The binder, a nanobody, covered a helical surface of a Fusarium sambucinum species complex protein listed as "Chromosome 2, complete genome", possibly one domain of it. The surface mixed nonpolar side chains with charged and polar ones.

Target sequence: MPYLGMRVRLQQARDAFLSAQKDWNDAKDRLTSLQASLNEKQTLADDISSGRQLKSTPYKAKMLEVEIQGLNRSIAAAERGIIQHRGRMDAAEAIFNQLEGLKILDTMPGM

Starting nanobody: EVQLVESGGGVVQPGGSLRLSCVASRISVSLSLMAWYRQTPGNQRDWLATIFRLGETDYADSVKGRFTVSRDNAKNTVYLQMNSLRPEDTALYYCRDLLNDYWGQGTLVTVSS

A model of the two together, with the target as the first chain:
Amino acid sequence: MPYLGMRVRLQQARDAFLSAQKDWNDAKDRLTSLQASLNEKQTLADDISSGRQLKSTPYKAKMLEVEIQGLNRSIAAAERGIIQHRGRMDAAEAIFNQLEGLKILDTMPGM
Amino acid sequence: EVQLVESGGGVVQPGGSLRLSCVASRISVSLSLMAWYRQTPGNQRDWLATIFRLGETDYADSVKGRFTVSRDNAKNTVYLQMNSLRPEDTALYYCRDLLNDYWGQGTLVTVSS
Repeated sequence: MPYLGMRVRLQQARDAFLSAQKDWNDAKDRLTSLQASLNEKQTLADDISSGRQLKSTPYKAKMLEVEIQGLNRSIAAAERGIIQHRGRMDAAEAIFNQLEGLKILDTMPGM
Repeated sequence: EVQLVESGGGVVQPGGSLRLSCVASRISVSLSLMAWYRQTPGNQRDWLATIFRLGETDYADSVKGRFTVSRDNAKNTVYLQMNSLRPEDTALYYCRDLLNDYWGQGTLVTVSS
């Protein structure tokens, strides 16, 4: 363990941050797509319940309810992913900042 | 430009209560993931609570049962109700938008006799 230079350790922390950031952005994109799908399905469900959709059947209305429930679960999962990946970014940033602080101390005169 | 402005911090005795507010601009709190964090000197910011876009909430074990996060969509505001406050709750409290990665400037809570 003695042989990771400070430069390599800083690079590893940076790479961990960027990997987590990509995952965070991907989860945000998924959440946006899921929300758009939910909005579309919810509008159709509202049309059915108000009588504005004349071609609906009880079976089609029930399947739409199932789809909406599935989308809500997927949205919650995507939100938990965003939180998890944000935490990974925060942890990697904390490590990077600690290593930068040690580098500054190592170069101070009279130490 | 997104701004998050916390308020409601102050000095309170142990066992007391305090309600923090976070007013957002240029985003809708109902369309984002809003969270509360706190920070003591020399430490990283600790997550406390999150309110999800559909209204579900989650809490860190250290505050579960004492703190409640909520929001008022009409006022574009997120709240943190803090009850049964303890000296170890003394910290700078931050509101955060987890989707857009914005922080407020913080509001100070001091719990002391």

Residues are numbered sequentially along each chain, without an antibody numbering scheme. All structures and outcomes here were computed, not measured.

## L33T

In CDR1, L33 packed against target E79 and I82. Versus the starting design, L33T was predicted to be the weaker binder. No reliable pose emerged; a hydroxyl may have suited this partly nonpolar patch poorly.

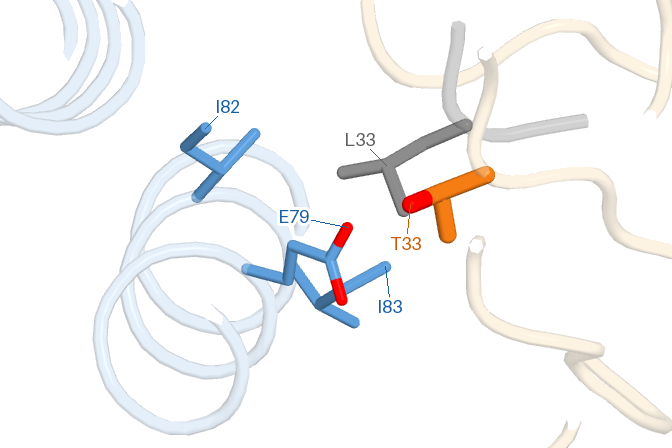
L33T near target E79, I82 and I83, with the old side chain gray, the new one orange and target residues blue. In every panel, a dashed line is a polar contact in that particular model; a bond that most other predictions lack is treated as absent in the text.

## R96S

R96 in CDR3 formed a salt bridge with target D90 and lay against the like-charged R86. After R96S, predicted affinity was about the same. Serine made no steady contact, and binder R53 lost its hydrogen bond to target Q35. Relief from repulsion may have offset the losses.

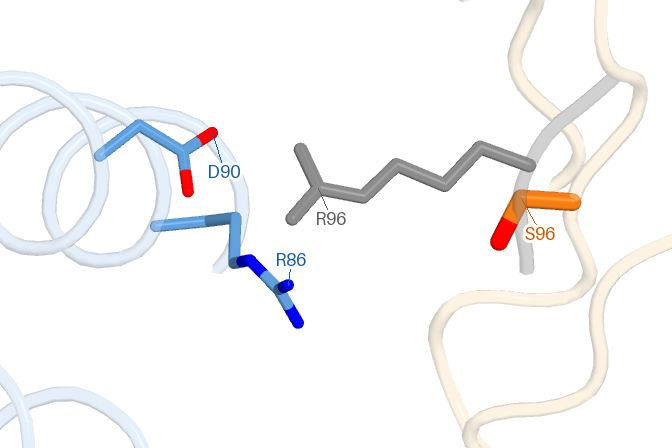
R96S near target R86 and D90.

## F52W+L99S

F52 in CDR2 rested on target E79, R80 and I83. L99 in CDR3 packed against target K28, L31 and I82, its backbone hydrogen-bonded to K28. For F52W+L99S, the model expected binding to fall sharply. With no dependable pose, crowding by tryptophan and lost leucine packing were both possible causes.

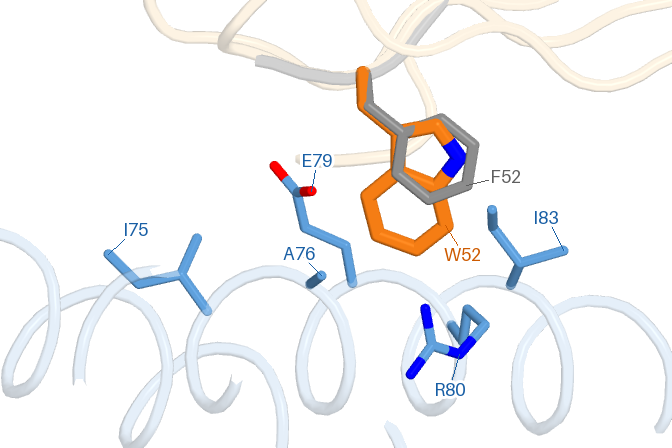
F52W, overlaid on the earlier pose, near target I75, A76, E79, R80 and I83.

## L99T

Binder L99, against target K28, L31 and I82, was next changed alone. Predicted binding with L99T held roughly level. Threonine only grazed target W24, K28 and L31, but binder L33 reached target I83 and binder R53 shifted toward N72 and I75, perhaps compensating.

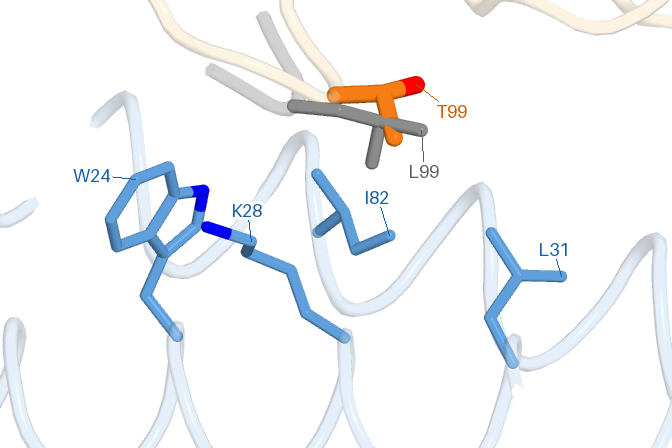
L99T near target W24, K28, L31 and I82.

## T50S+L98Y+L99T

T50 in CDR2 touched target I83, L98 in CDR3 touched R86, and L99 lay on K28, L31 and I82. T50S+L98Y+L99T was predicted to bind far more loosely, and gave no trustworthy pose. Since L99T alone was tolerated, the other substitutions or the combination were probably responsible.

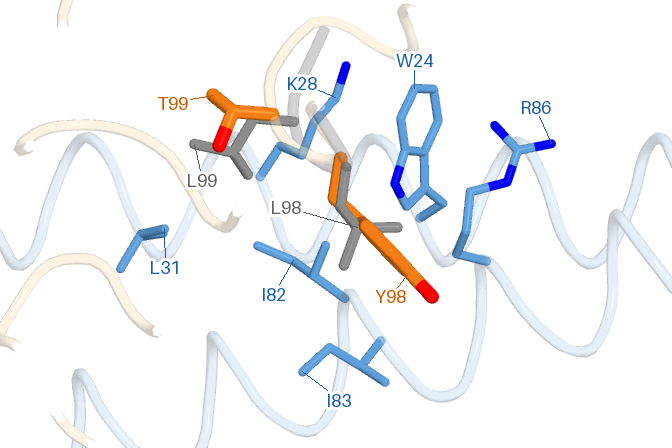
L98Y and L99T, overlaid on the earlier pose, near target W24, K28, L31, I82, I83 and R86.

## L98D

Binder L98 packed on target R86. Versus the working design, still the starting sequence, L98D was predicted to bind more weakly. Its pose was uncertain. Despite the nearby positive charge, a carboxylate may have been costly to bury beside target I83.

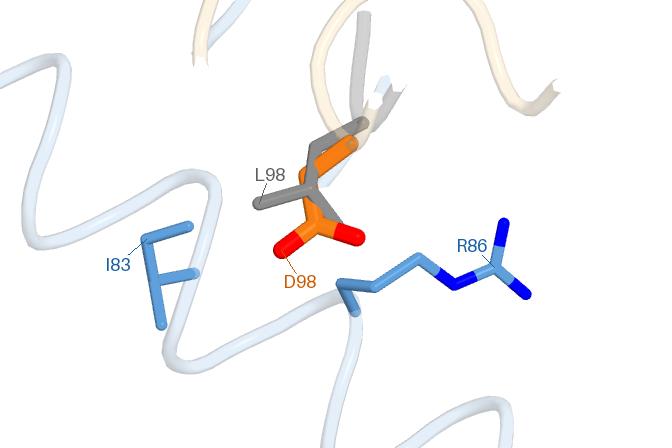
L98D near target I83 and R86.

## L99Y

An aromatic ring replaced binder L99 against target K28, L31 and I82. After L99Y, computed affinity was essentially unchanged. Tyrosine kept that packing and the backbone bond to K28, suggesting room for a larger side chain but no reward for it.

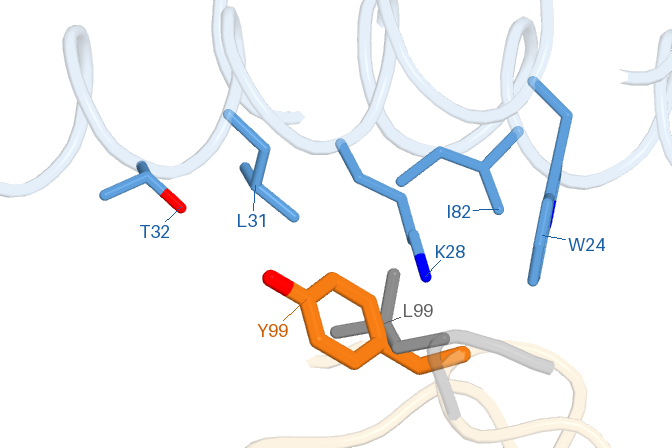
L99Y near target W24, K28, L31, T32 and I82.

## L54I

L54 in CDR2 rested on target N72. For L54I, the model expected binding to hold. Isoleucine only brushed target A76, and binder L99 lost its packing on K28, so these contacts seemed to matter little here.

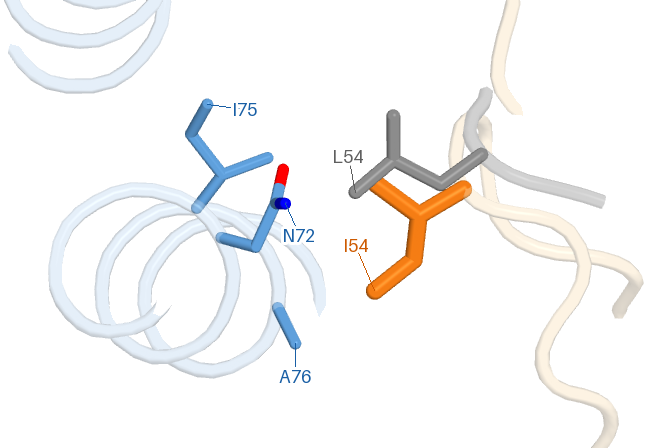
L54I near target N72, I75 and A76.

## L99D

Binder L99, beside target K28, L31 and I82, became an acid. Predicted binding with L99D worsened, and no reliable pose was found. Uncharged threonine and tyrosine had been tolerated, so charge against the nonpolar L31 and I82 was the likely problem.

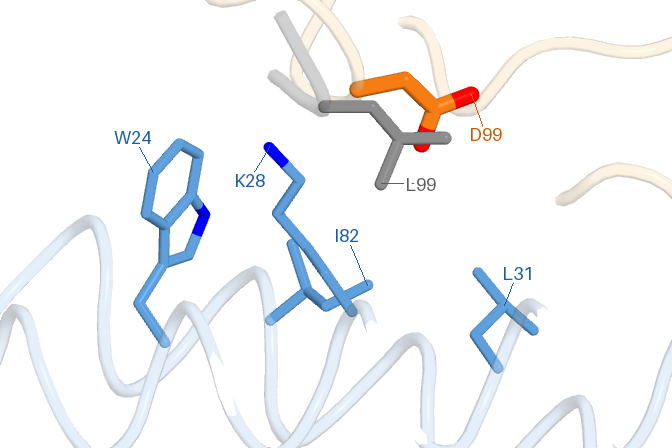
L99D near target W24, K28, L31 and I82.

## R53S

R53 in CDR2 packed on target L31, Q35 and E79, hydrogen-bonding to Q35 and, through its backbone, to E79. R53S was predicted to bind more tightly and became the working design. Serine kept the backbone bond and added its own hydrogen bond to E79. Binder L33 gained target I83 and binder L54 gained I75, suggesting that the smaller residue let the loops settle closer.

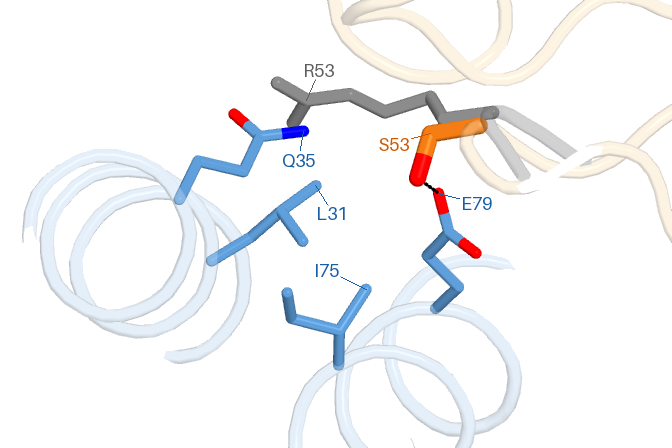
R53S near target L31, Q35, I75 and E79.

## L54K+L98F+L99Y

Binder L54 now lay on target N72 and I75, L98 made a backbone hydrogen bond to W24, and L99 contacted K28 and L31. Versus the working design, L54K+L98F+L99Y was a far weaker binder in the model. F98 packed on target I83 and R86 and Y99 hydrogen-bonded to T32, but their backbone bonds were gone, and K54 scarcely reached L38 and N72. Lost packing on I75 may have contributed, though no substitution was isolated.

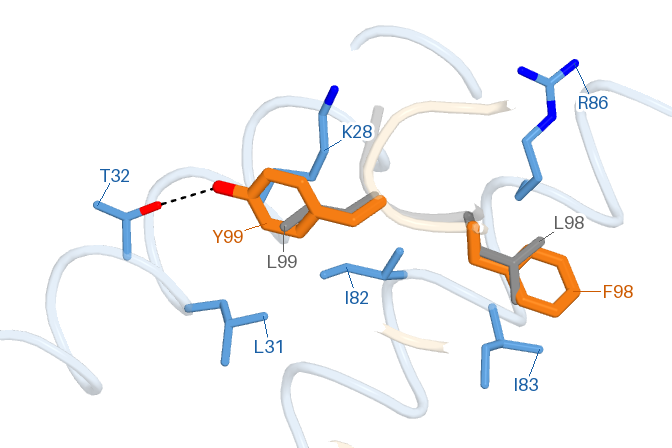
L99Y and L98F near target K28, L31, T32, I82, I83 and R86.

## L98F

Binder L98, backbone-bonded to target W24, was changed alone. After L98F, predicted affinity stayed about level, and the substitution was not kept. Phenylalanine retained the bond and packed on target R86, while binder L99 regained I82. The ring was therefore unlikely to explain the previous loss by itself.

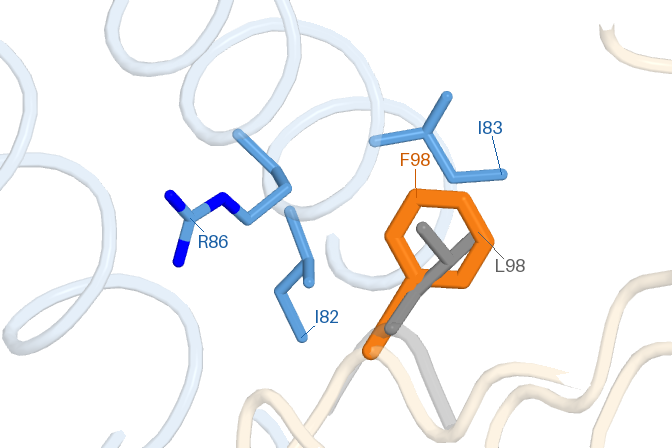
L98F near target I82, I83 and R86.

## F52R+S53R+L99E

Binder F52 covered target E79, R80 and I83, S53 hydrogen-bonded to E79, and L99 touched K28 and L31. For F52R+S53R+L99E, the model expected binding to fall. R53 formed a salt bridge with target E79, but R52 lost I83 and sat near the like-charged R80, while E99 traded its packing for I82. Repulsion and lost nonpolar contact plausibly outweighed the new bridge.

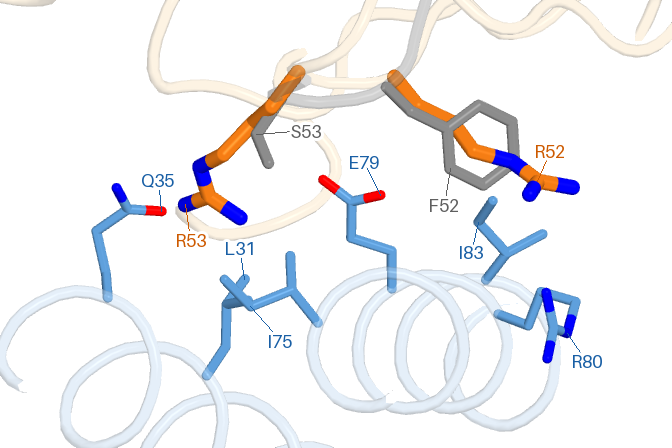
F52R and S53R near target L31, Q35, I75, E79, R80 and I83.

## S53I+L98H

Binder S53 hydrogen-bonded to target E79, and the L98 backbone to W24. Predicted binding with S53I+L98H worsened greatly, leaving no credible pose. Isoleucine lacked serine's hydroxyl, but its effect could not be separated from histidine's.

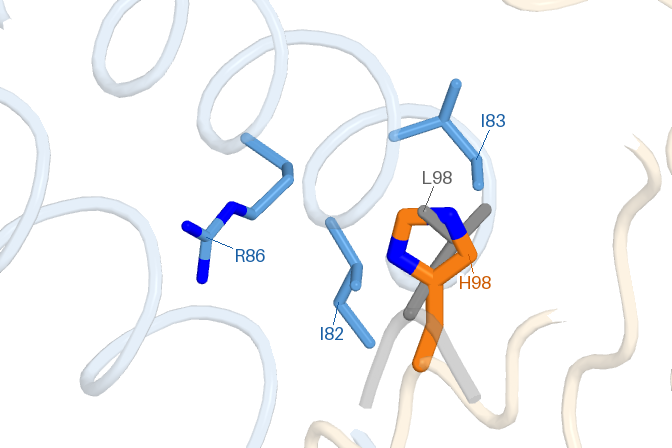
L98H near target I82, I83 and R86.

## R96K

Binder R96 still bridged to target D90 and packed on R86. R96K was predicted to bind more tightly and was carried forward. Lysine lost both interactions yet stayed near R86's charge, while binder L31 gained target Q35 and binder L33 lost I82. These contacts did not readily explain the gain.

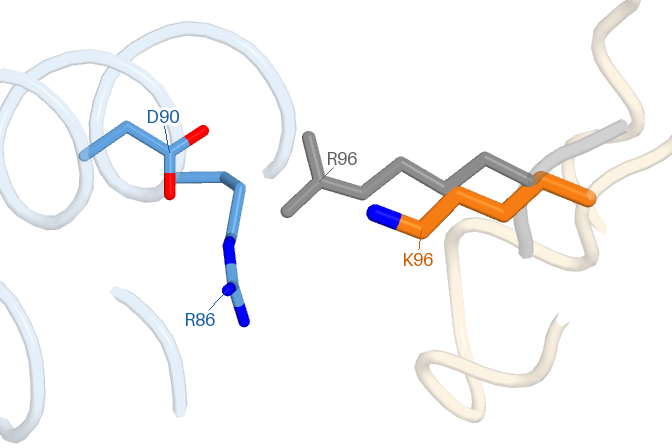
R96K near target R86 and D90.

## L98F+D101Q

Binder L98 now only skimmed target W24, I82 and I83, while D101 in CDR3 packed on W24 and formed a salt bridge with R86. Versus the working design, L98F+D101Q was the stronger predicted binder, and replaced it. F98 packed on target I82, I83 and R86; Q101 lay on W24 and R86 and hydrogen-bonded to R86. Broader packing may have repaid the lost bridge. L98F had been neutral in an earlier background, so neither substitution could take sole credit.

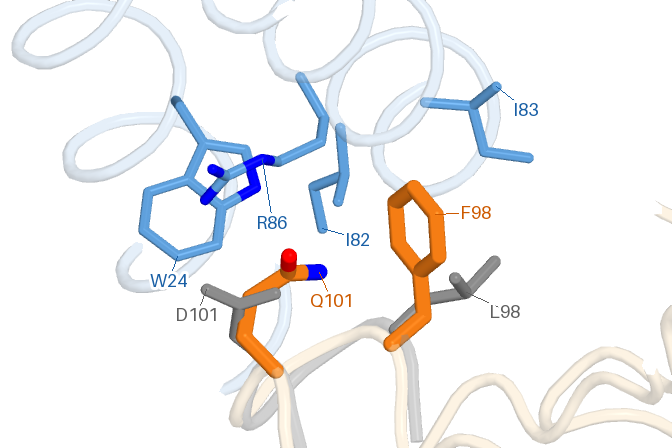
L98F and D101Q near target W24, I82, I83 and R86.

## L33V+K96R+F98Y

Binder L33 touched target E79 and I83, K96 had no steady contact, and F98 lay on I82, I83 and R86. After L33V+K96R+F98Y, predicted affinity was higher, and all were kept. V33 preserved leucine's contacts, R96 restored the bridge to target D90, and Y98 packed on I83 and R86 with a backbone bond to W24. Together these apparently outweighed the lost bridge from binder D58 to target R80 and Q101's lost hydrogen bond.

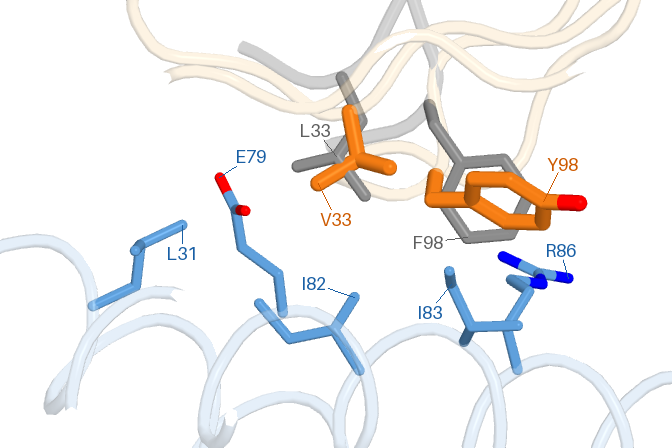
F98Y and L33V near target L31, E79, I82, I83 and R86.

## R96D+Y98P+L99V

Binder R96 paired with target D90, Y98 contacted W24, I83 and R86, and L99 contacted K28, L31 and I82. For R96D+Y98P+L99V, the model expected a steep fall in binding. D96 bridged to target R86, but P98 lost R86, V99 kept only I82, and the pose shifted. Binder L31 left target Q35 and F52 left I83, suggesting that the altered CDR3 unseated the other loops.

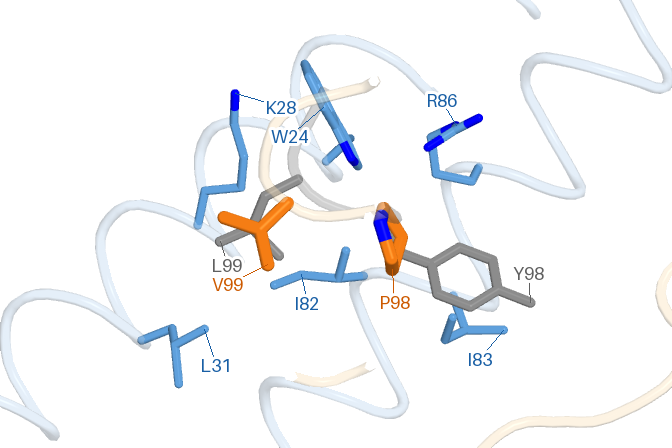
Y98P and L99V near target W24, K28, L31, I82, I83 and R86.

## The final design

The best design carried L33V+R53S+L98Y+D101Q relative to the start. It was predicted to bind far better, with a confidently modelled interface.

Final nanobody: EVQLVESGGGVVQPGGSLRLSCVASRISVSLSVMAWYRQTPGNQRDWLATIFSLGETDYADSVKGRFTVSRDNAKNTVYLQMNSLRPEDTALYYCRDYLNQYWGQGTLVTVSS

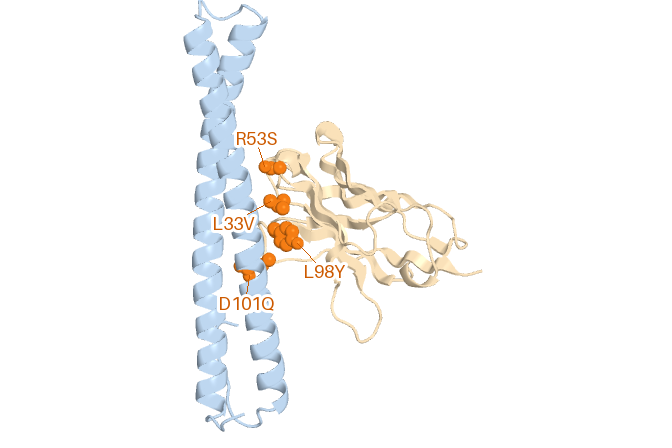
The final complex, with the target pale blue, the binder pale orange and side chains that differ from the start as orange spheres.

## What the predictions favored

The predictions favored nonpolar cover over target I75, I82 and I83: leucine or valine at binder 33, phenylalanine at 52 and leucine at 54. Small, polar S53 suited target E79, while binder E56 paired with R80 and binder L31 contacted Q35.

In CDR3, the best combination set an aromatic residue at 98 against target I83 and R86, with Q101 on W24 and R86. Position 99 accepted leucine, tyrosine or threonine, and the final backbone at 98 and 99 bonded to target W24 and K28. Arginine and lysine each appeared at 96 in improved designs, and the bridge to target D90 was dispensable.

The predictions disfavored threonine at 33 and aspartate at 98 or 99. Substitutions at 52 and lysine at 54 appeared only in losing combinations, which was weaker evidence against them. A new salt bridge did not rescue variants that gave up packing.